Reshaping a Minibinder for the Transcriptional Activator HxlR

The starting design is a helical minibinder of 93 residues, modelled against HxlR, an HTH-type transcriptional activator from Eubacteriales. Structures and outcomes alike are computed, with no experimental confirmation.

Target: MTVSTVATTVSLIGSKWKLLIIRNLLERPWRFNELKKNLEGISQKVLTDSLRSMENDGLIIRTVYPEVPPRVEYSLSELGLTLKPILDSMVEWGNAYKKI

Starting design: DDMDELIKFLRLVLDFLKVFVKIFGDELPDEEKKLDFDDFDDDELEEIINKVKEDLGEEGSGPGDIMQALFDIVLNTDAPIDFLEFLVKIKKR

Structure prediction before any mutation:
Amino acid sequence: MTVSTVATTVSLIGSKWKLLIIRNLLERPWRFNELKKNLEGISQKVLTDSLRSMENDGLIIRTVYPEVPPRVEYSLSELGLTLKPILDSMVEWGNAYKKI
Amino acid sequence: DDMDELIKFLRLVLDFLKVFVKIFGDELPDEEKKLDFDDFDDDELEEIINKVKEDLGEEGSGPGDIMQALFDIVLNTDAPIDFLEFLVKIKKR
């Protein structure tokens, strides 16, 4: 598998939702239903799959607090936090592009 | 100018990969574990960017397309491993 082939296999829809989830998690930890409500239009299946994928990739951490009922929160891992400057750079490029 | 901005963006991707190797390093080949991500000079980074540009082709090689391709490396489970193999090849030359 070449670098180019791997780079082009990412689903645009999957990448969009992962970007938005990471943006929210950069602010604070979020619960599943909070994310689903904030991310207008996301289905439960897509949110579940996205969170599972990012957890498996080591980008986010799922924490279970032993309350009644249990509270589950998602937060960025150390690896996930390195995405902040990358996202900031992409936003800067998007803003400059719009002005052109 | 666009190349300078793409080089800066790629350095951010290398910072991600440094942490990735720290976390998953025991599962990686020795050559990838030994990569010094701070030892890539601008000529080497430009070469990497030009290879991504070539792979995207003429119609898909604007600066935004190249940044998206580099960002896709950090979003996919298999992409960091394949990219690390590529980086080892760059340093071997």

The binder's first helix lays Phe9, Leu12, Phe16, Val19, Phe20 and Ile23 along a largely hydrophobic stretch of the target from Leu79 to Met90, and its Lys22 forms a salt bridge with target Glu78. The fourth helix adds Pro63, Met67, Phe71 and Val74, which reach target residues including Leu19, Leu83, Met90 and Trp93. The third and fifth helices touch the target's N-terminus. Each step is compared with the reference, the best design so far.

With the starting design as the baseline, N76S and T77R together raise predicted affinity. Binder Thr77 hydrogen-bonds to target Asp57, whereas Arg77 rests against it, and Ser76 in the adjoining loop now grazes the same residue. A positive charge near this carboxylate may help, although no salt bridge appears. Binder Met67 loses its contact with target Met90. The variant becomes the reference.

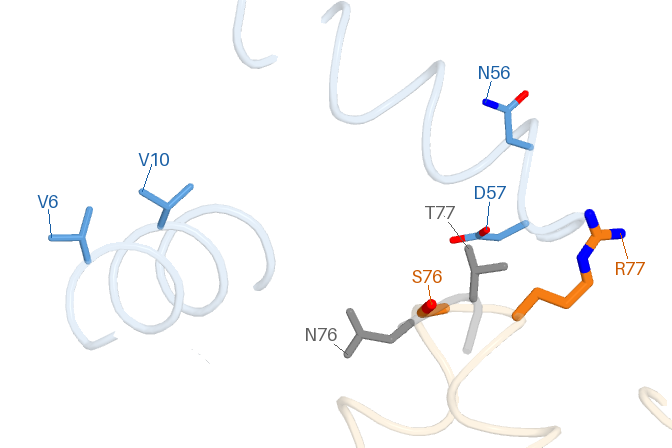
T77R and N76S near target Asn56 and Asp57, with old side chains in gray, new ones in orange and target residues in blue. These views use one predicted model apiece and draw its polar contacts as dashes; only those that persist from model to model count as bonds in the text.

The D72N, V74L, D82E variant is built from this reference and is predicted to be the stronger binder. In the fourth helix, position 72 trades a hydrogen bond to target Ser15 for packing against Val10, while the longer Leu74 stays on target Leu83. Binder Glu82 reaches target Met1 and Val6, and Arg77 gains a hydrogen bond to the backbone of target Asn56. The benefit may be spread over these adjustments, and all three mutations are carried forward.

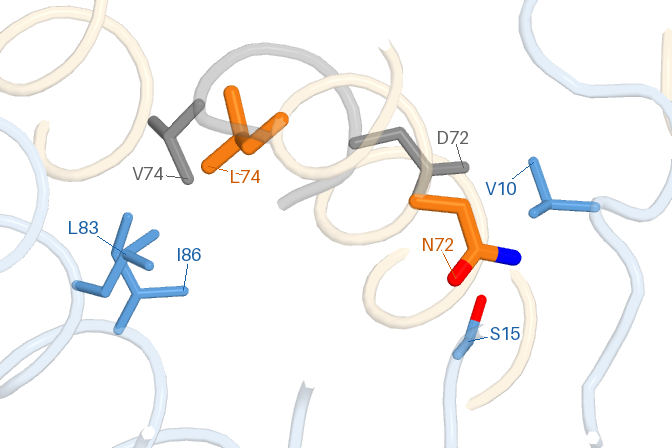
D72N and V74L beside target Val10, Ser15 and Leu83.

The predicted outcome for L12P, P63V and P80T is a large gain. Binder Pro12 keeps leucine's contacts with target Pro85 and Ile86, Val63 stays on target Trp93, and position 80 makes no lasting contact either way. Binder Val13 now meets target Ile86 and Met67 regains Met90, while some contacts with the target's N-terminus disappear. Proline usually strains a helix, but here it may let the first helix settle closer, though the three effects cannot be separated. This variant is the new reference.

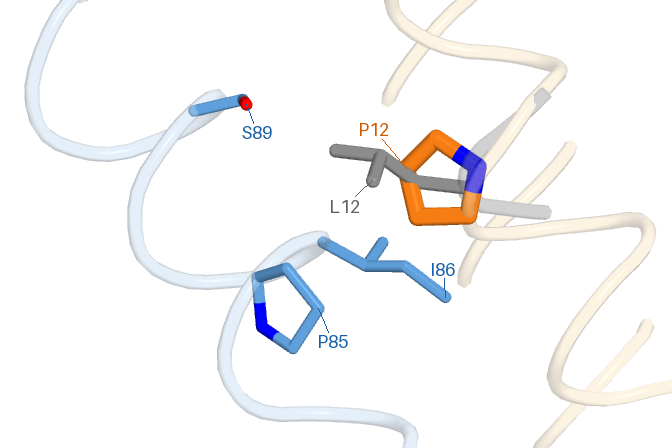
L12P facing target Pro85, Ile86 and Ser89.

Should K51E, D55A and F86L be made, predicted recognition of the target continues essentially unaltered. None of the three original binder residues holds a steady contact. Ala55 and Leu86 now lie against target Val3, Ala55 also meets Ser4, and Glu51 brushes Val3. Extra contacts at this edge seem to be worth little, and the reference stands.

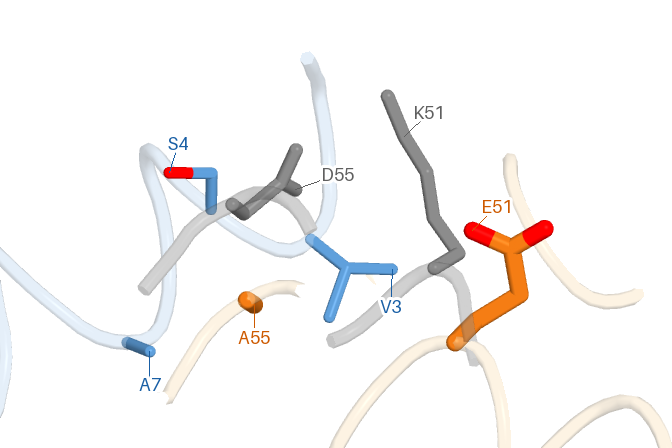
D55A and K51E near target Val3, Ser4 and Ala7.

The F16Y, V63A variant is dropped, as it is predicted to bind far worse. The model no longer places the binder with confidence, so any explanation must come from the old contacts. Binder Phe16 sits among target Leu59, Leu79, Thr82 and Leu83, where a tyrosine hydroxyl may be costly to bury. Alanine at position 63 would also cover less of target Trp93.

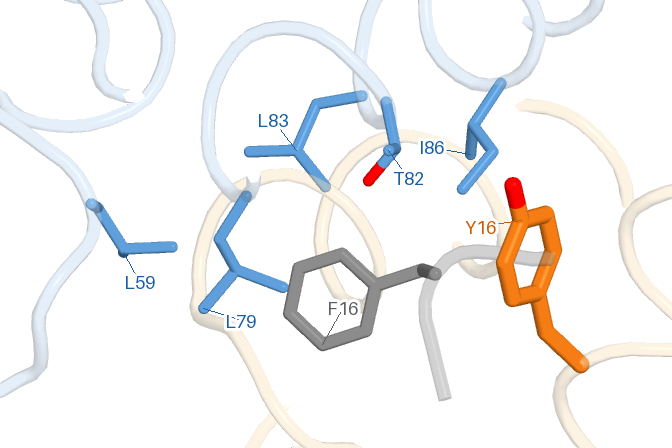
F16Y overlaid on the reference pose, among target Leu59, Leu79, Thr82 and Leu83.

Against the same baseline, P12E and V13E sharply lower predicted affinity, leaving no reliable arrangement of the complex. Both original binder residues touch target Ile86, and Pro12 also touches Pro85. Two adjacent carboxylates would probably give up water there with no charged partner in return. Neither is kept.

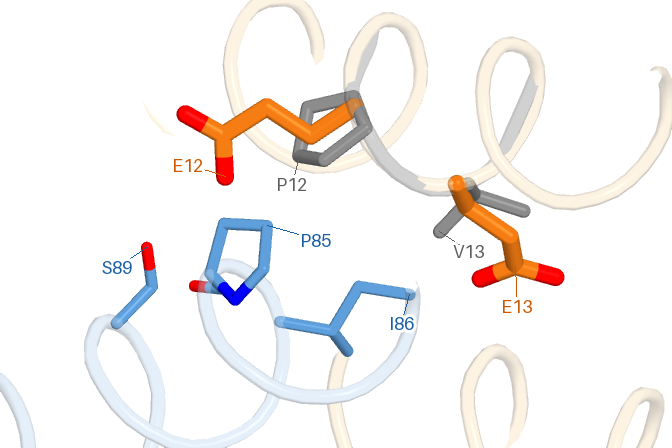
P12E and V13E overlaid on the reference pose, beside target Pro85 and Ile86.

The I23V, K51E, G60R variant is predicted to be neither stronger nor weaker than the reference, which stays. Shortening binder Ile23 removes its contact with target Leu79, suggesting that this contact is dispensable. Positions 51 and 60 have no stable hold on the target before or after.

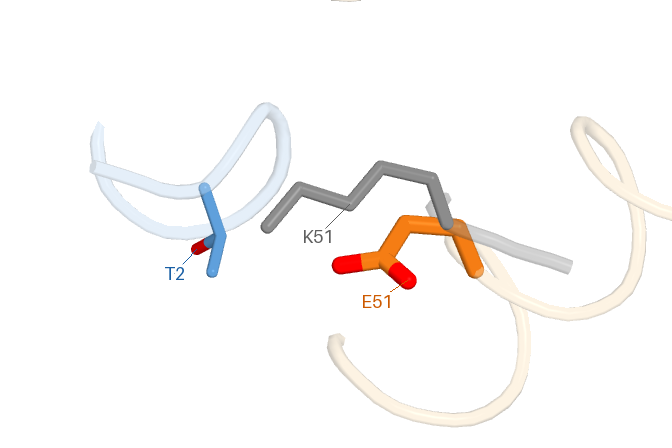
K51E near target Thr2.

For F16H, F20Y and D65E, the predicted outcome is a large loss, and the binder's placement becomes uncertain. Both binder phenylalanines lie on target Leu79, and their replacements keep a ring but add polar atoms, which plausibly suit this surface poorly. Asp65 has no regular target contact to lose. The variant is set aside.

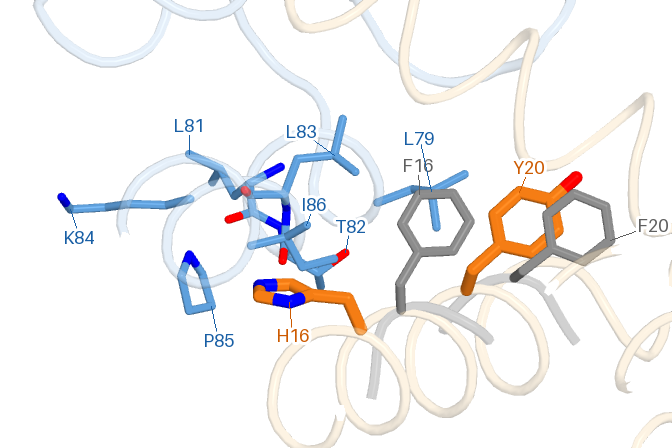
F16H and F20Y overlaid on the reference pose, near target Leu79, Thr82 and Leu83.

If F9T and P12M are made, recognition is expected to deteriorate greatly, so the reference holds. No dependable binding geometry emerges. Binder Phe9 spans target Ile86, Ser89 and Met90, a surface threonine is too small to cover. Methionine may also undo the fit of Pro12, although earlier designs accommodate leucine there.

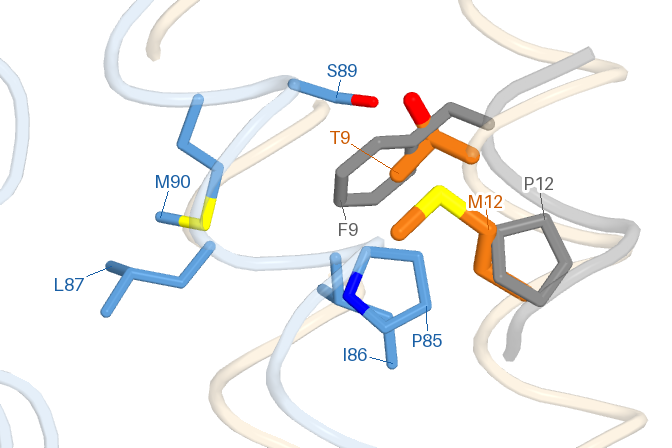
P12M and F9T overlaid on the reference pose, along target Pro85, Ile86, Ser89 and Met90.

The K22R, L56F, L74I variant is predicted to bind far worse, with no trustworthy placement, and is discarded. Arginine could in principle keep the salt bridge to target Glu78, and isoleucine remains hydrophobic for target Leu83. Binder Leu56 has no steady target contact, so a bulkier residue might disturb the binder's own packing. The contacts do not explain so large a loss.

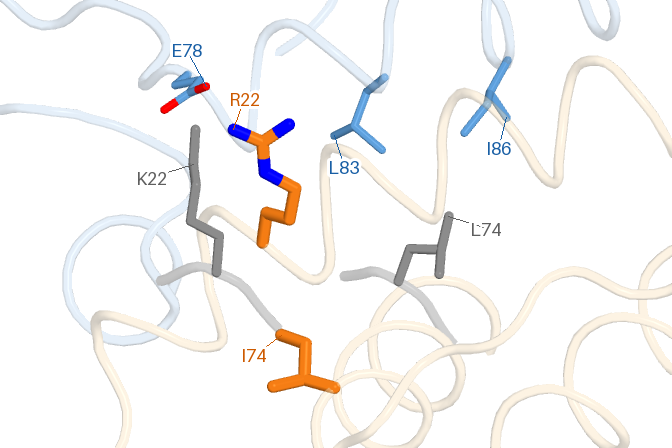
L74I and K22R overlaid on the reference pose, near target Glu78 and Leu83.

Relative to the reference, V13M, Q68D and L75S greatly lower predicted affinity and are not retained. Binder Met13 still meets target Ile86, while Asp68 keeps a glancing contact with target Met90 but loses the one with Leu19. Binder Leu75 lies against target Lys18, whereas Ser75 makes a backbone hydrogen bond to it. That bond may be poor compensation for lost nonpolar packing and a new charge near hydrophobic residues.

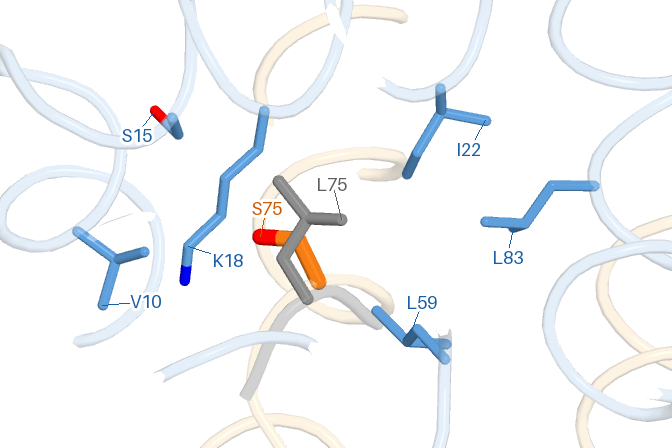
L75S near target Ser15, Lys18 and Ile22.

The F16Q, L74E variant is predicted to be much the weaker binder, and the reference remains. Its position on the target is unresolved. Binder Phe16 and Leu74 both contact target Leu83, so an amide and a carboxylate would likely strip that leucine of nonpolar cover from two sides.

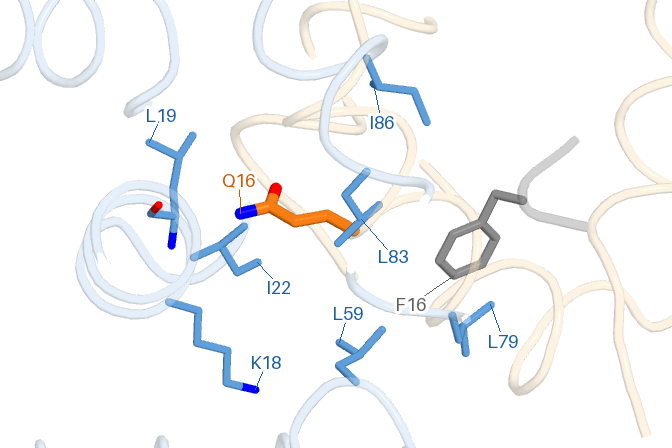
F16Q overlaid on the reference pose, among target Leu59, Leu79 and Leu83.

With F20P, F71Y and L74Y, the computed outcome is a large loss, without a credible docking arrangement. Binder Phe71 fits among target Leu19, Leu83, Ile86 and Met90, and tyrosines here and at position 74 may add too much bulk and polarity. Proline at position 20 removes an aromatic contact with target Leu79 and could distort the first helix further. None is carried forward.

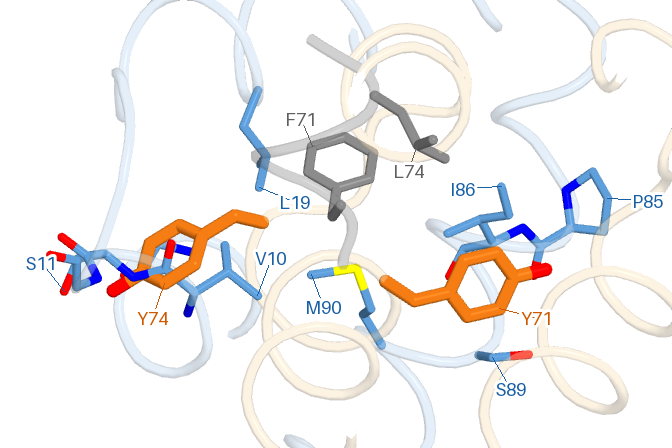
F71Y and L74Y overlaid on the reference pose, near target Leu19, Ile86 and Met90.

Should F20M, D65I and L74M be made, predicted recognition deteriorates severely, and the reference is unchanged. The model cannot settle the binder on the target. The methionines are nonpolar but more flexible than the residues they replace against target Leu79 and Leu83, hinting that shape matters too. An effect of Ile65 on the binder itself cannot be excluded.

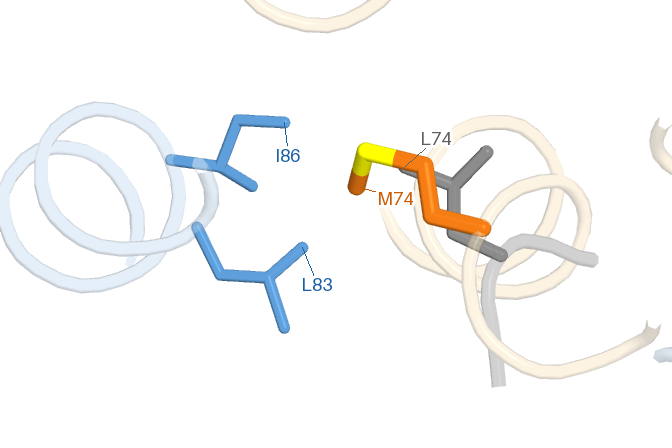
L74M beside target Leu83 and Ile86.

The D2E, F20V, F71L variant is predicted to bind worse and is dropped. Binder Val20 still reaches target Leu79, and Glu2 gives up only a faint contact with target Trp93. Leu71 keeps target Leu19 and Met90 but loses Leu83 and Ile86. That reduced reach is a likely cause, even though binder Leu75 picks up target Leu19.

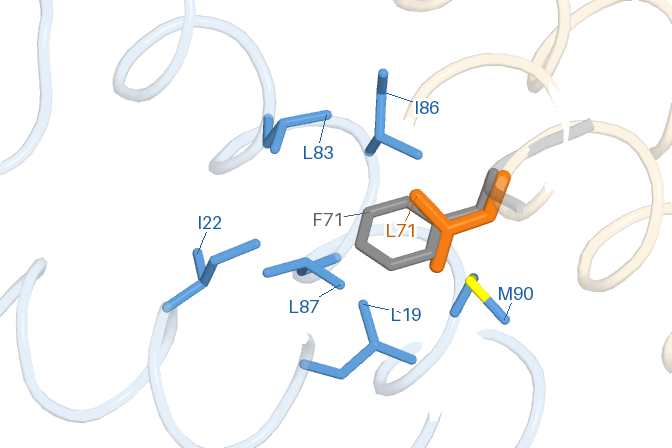
F71L among target Leu19, Leu83, Ile86 and Met90.

Compared with the reference, F20V and L74S lower predicted affinity by a wide margin and are rejected. The binder's placement is again uncertain. Because the previous step keeps a defined complex with Val20, suspicion falls on Ser74, which is small and polar where leucine covers target Leu83.

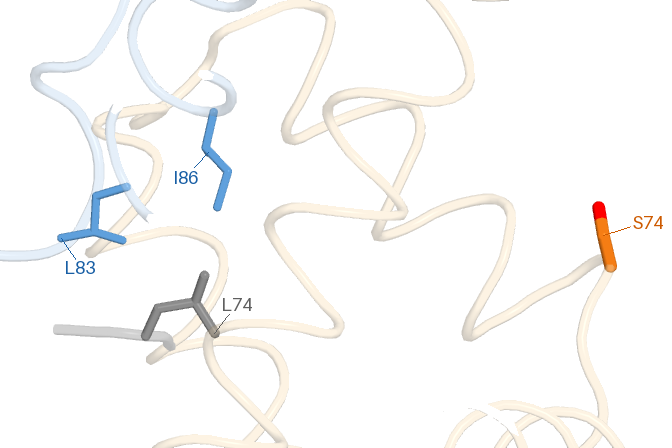
L74S overlaid on the reference pose, beside target Leu83 and Ile86.

The K22G, F71D variant is predicted to be a far weaker binder, with no well-defined complex, and is not adopted. Glycine removes the salt bridge to target Glu78 and favors a helix less than lysine does. Aspartate puts a charge in the hydrophobic site that binder Phe71 fills. Either could account for the loss.

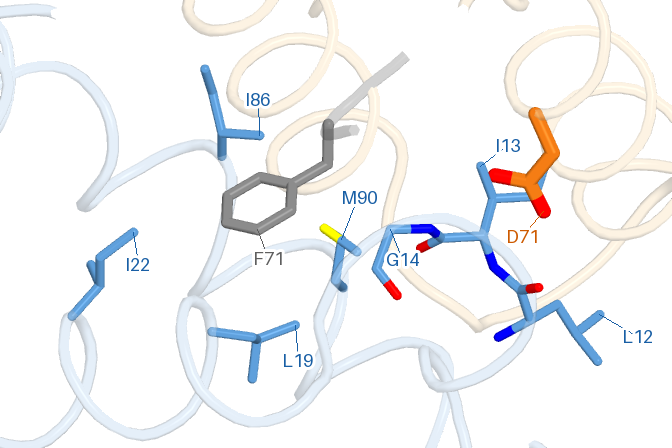
F71D overlaid on the reference pose, near target Leu19, Ile86 and Met90.

The best design overall is the one reached in the third step, carrying L12P, P63V, D72N, V74L, N76S, T77R, P80T and D82E. Its interface is modelled with confidence, and it is predicted to bind far better than the starting design.

Final design: DDMDELIKFLRPVLDFLKVFVKIFGDELPDEEKKLDFDDFDDDELEEIINKVKEDLGEEGSGVGDIMQALFNILLSRDATIEFLEFLVKIKKR

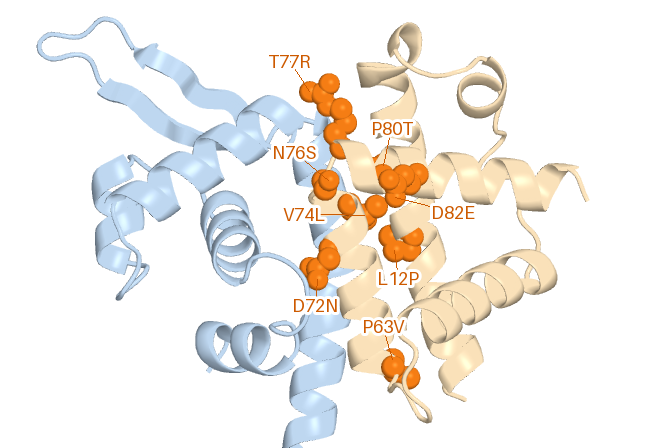
The whole final complex, with the target in pale blue, the binder in pale orange and side chains that differ from the start as orange spheres.

The predictions favor a binder that covers this target's hydrophobic face with closely fitting nonpolar side chains. Phenylalanines at binder positions 9, 16 and 71 each span several target residues, together covering Leu19, Leu59, Leu79, Leu83, Ile86 and Met90, while Phe20 adds to the cover of Leu79. Compact Pro12 and Val13 suit target Pro85 and Ile86, Leu74 suits Leu83, Leu75 lies along Lys18, and Val63 and Met67 meet Trp93. Charge is favored at the rim, with binder Lys22 by target Glu78 and Arg77 by target Asp57 and the Asn56 backbone.

The predictions disfavor polar or charged groups in the central patch and smaller replacements for its phenylalanines, and even conservative swaps there call for caution. Added contacts with the target's N-terminus do not reliably help. Because every step combines mutations, these preferences are firmer for the surface as a whole than for any single position.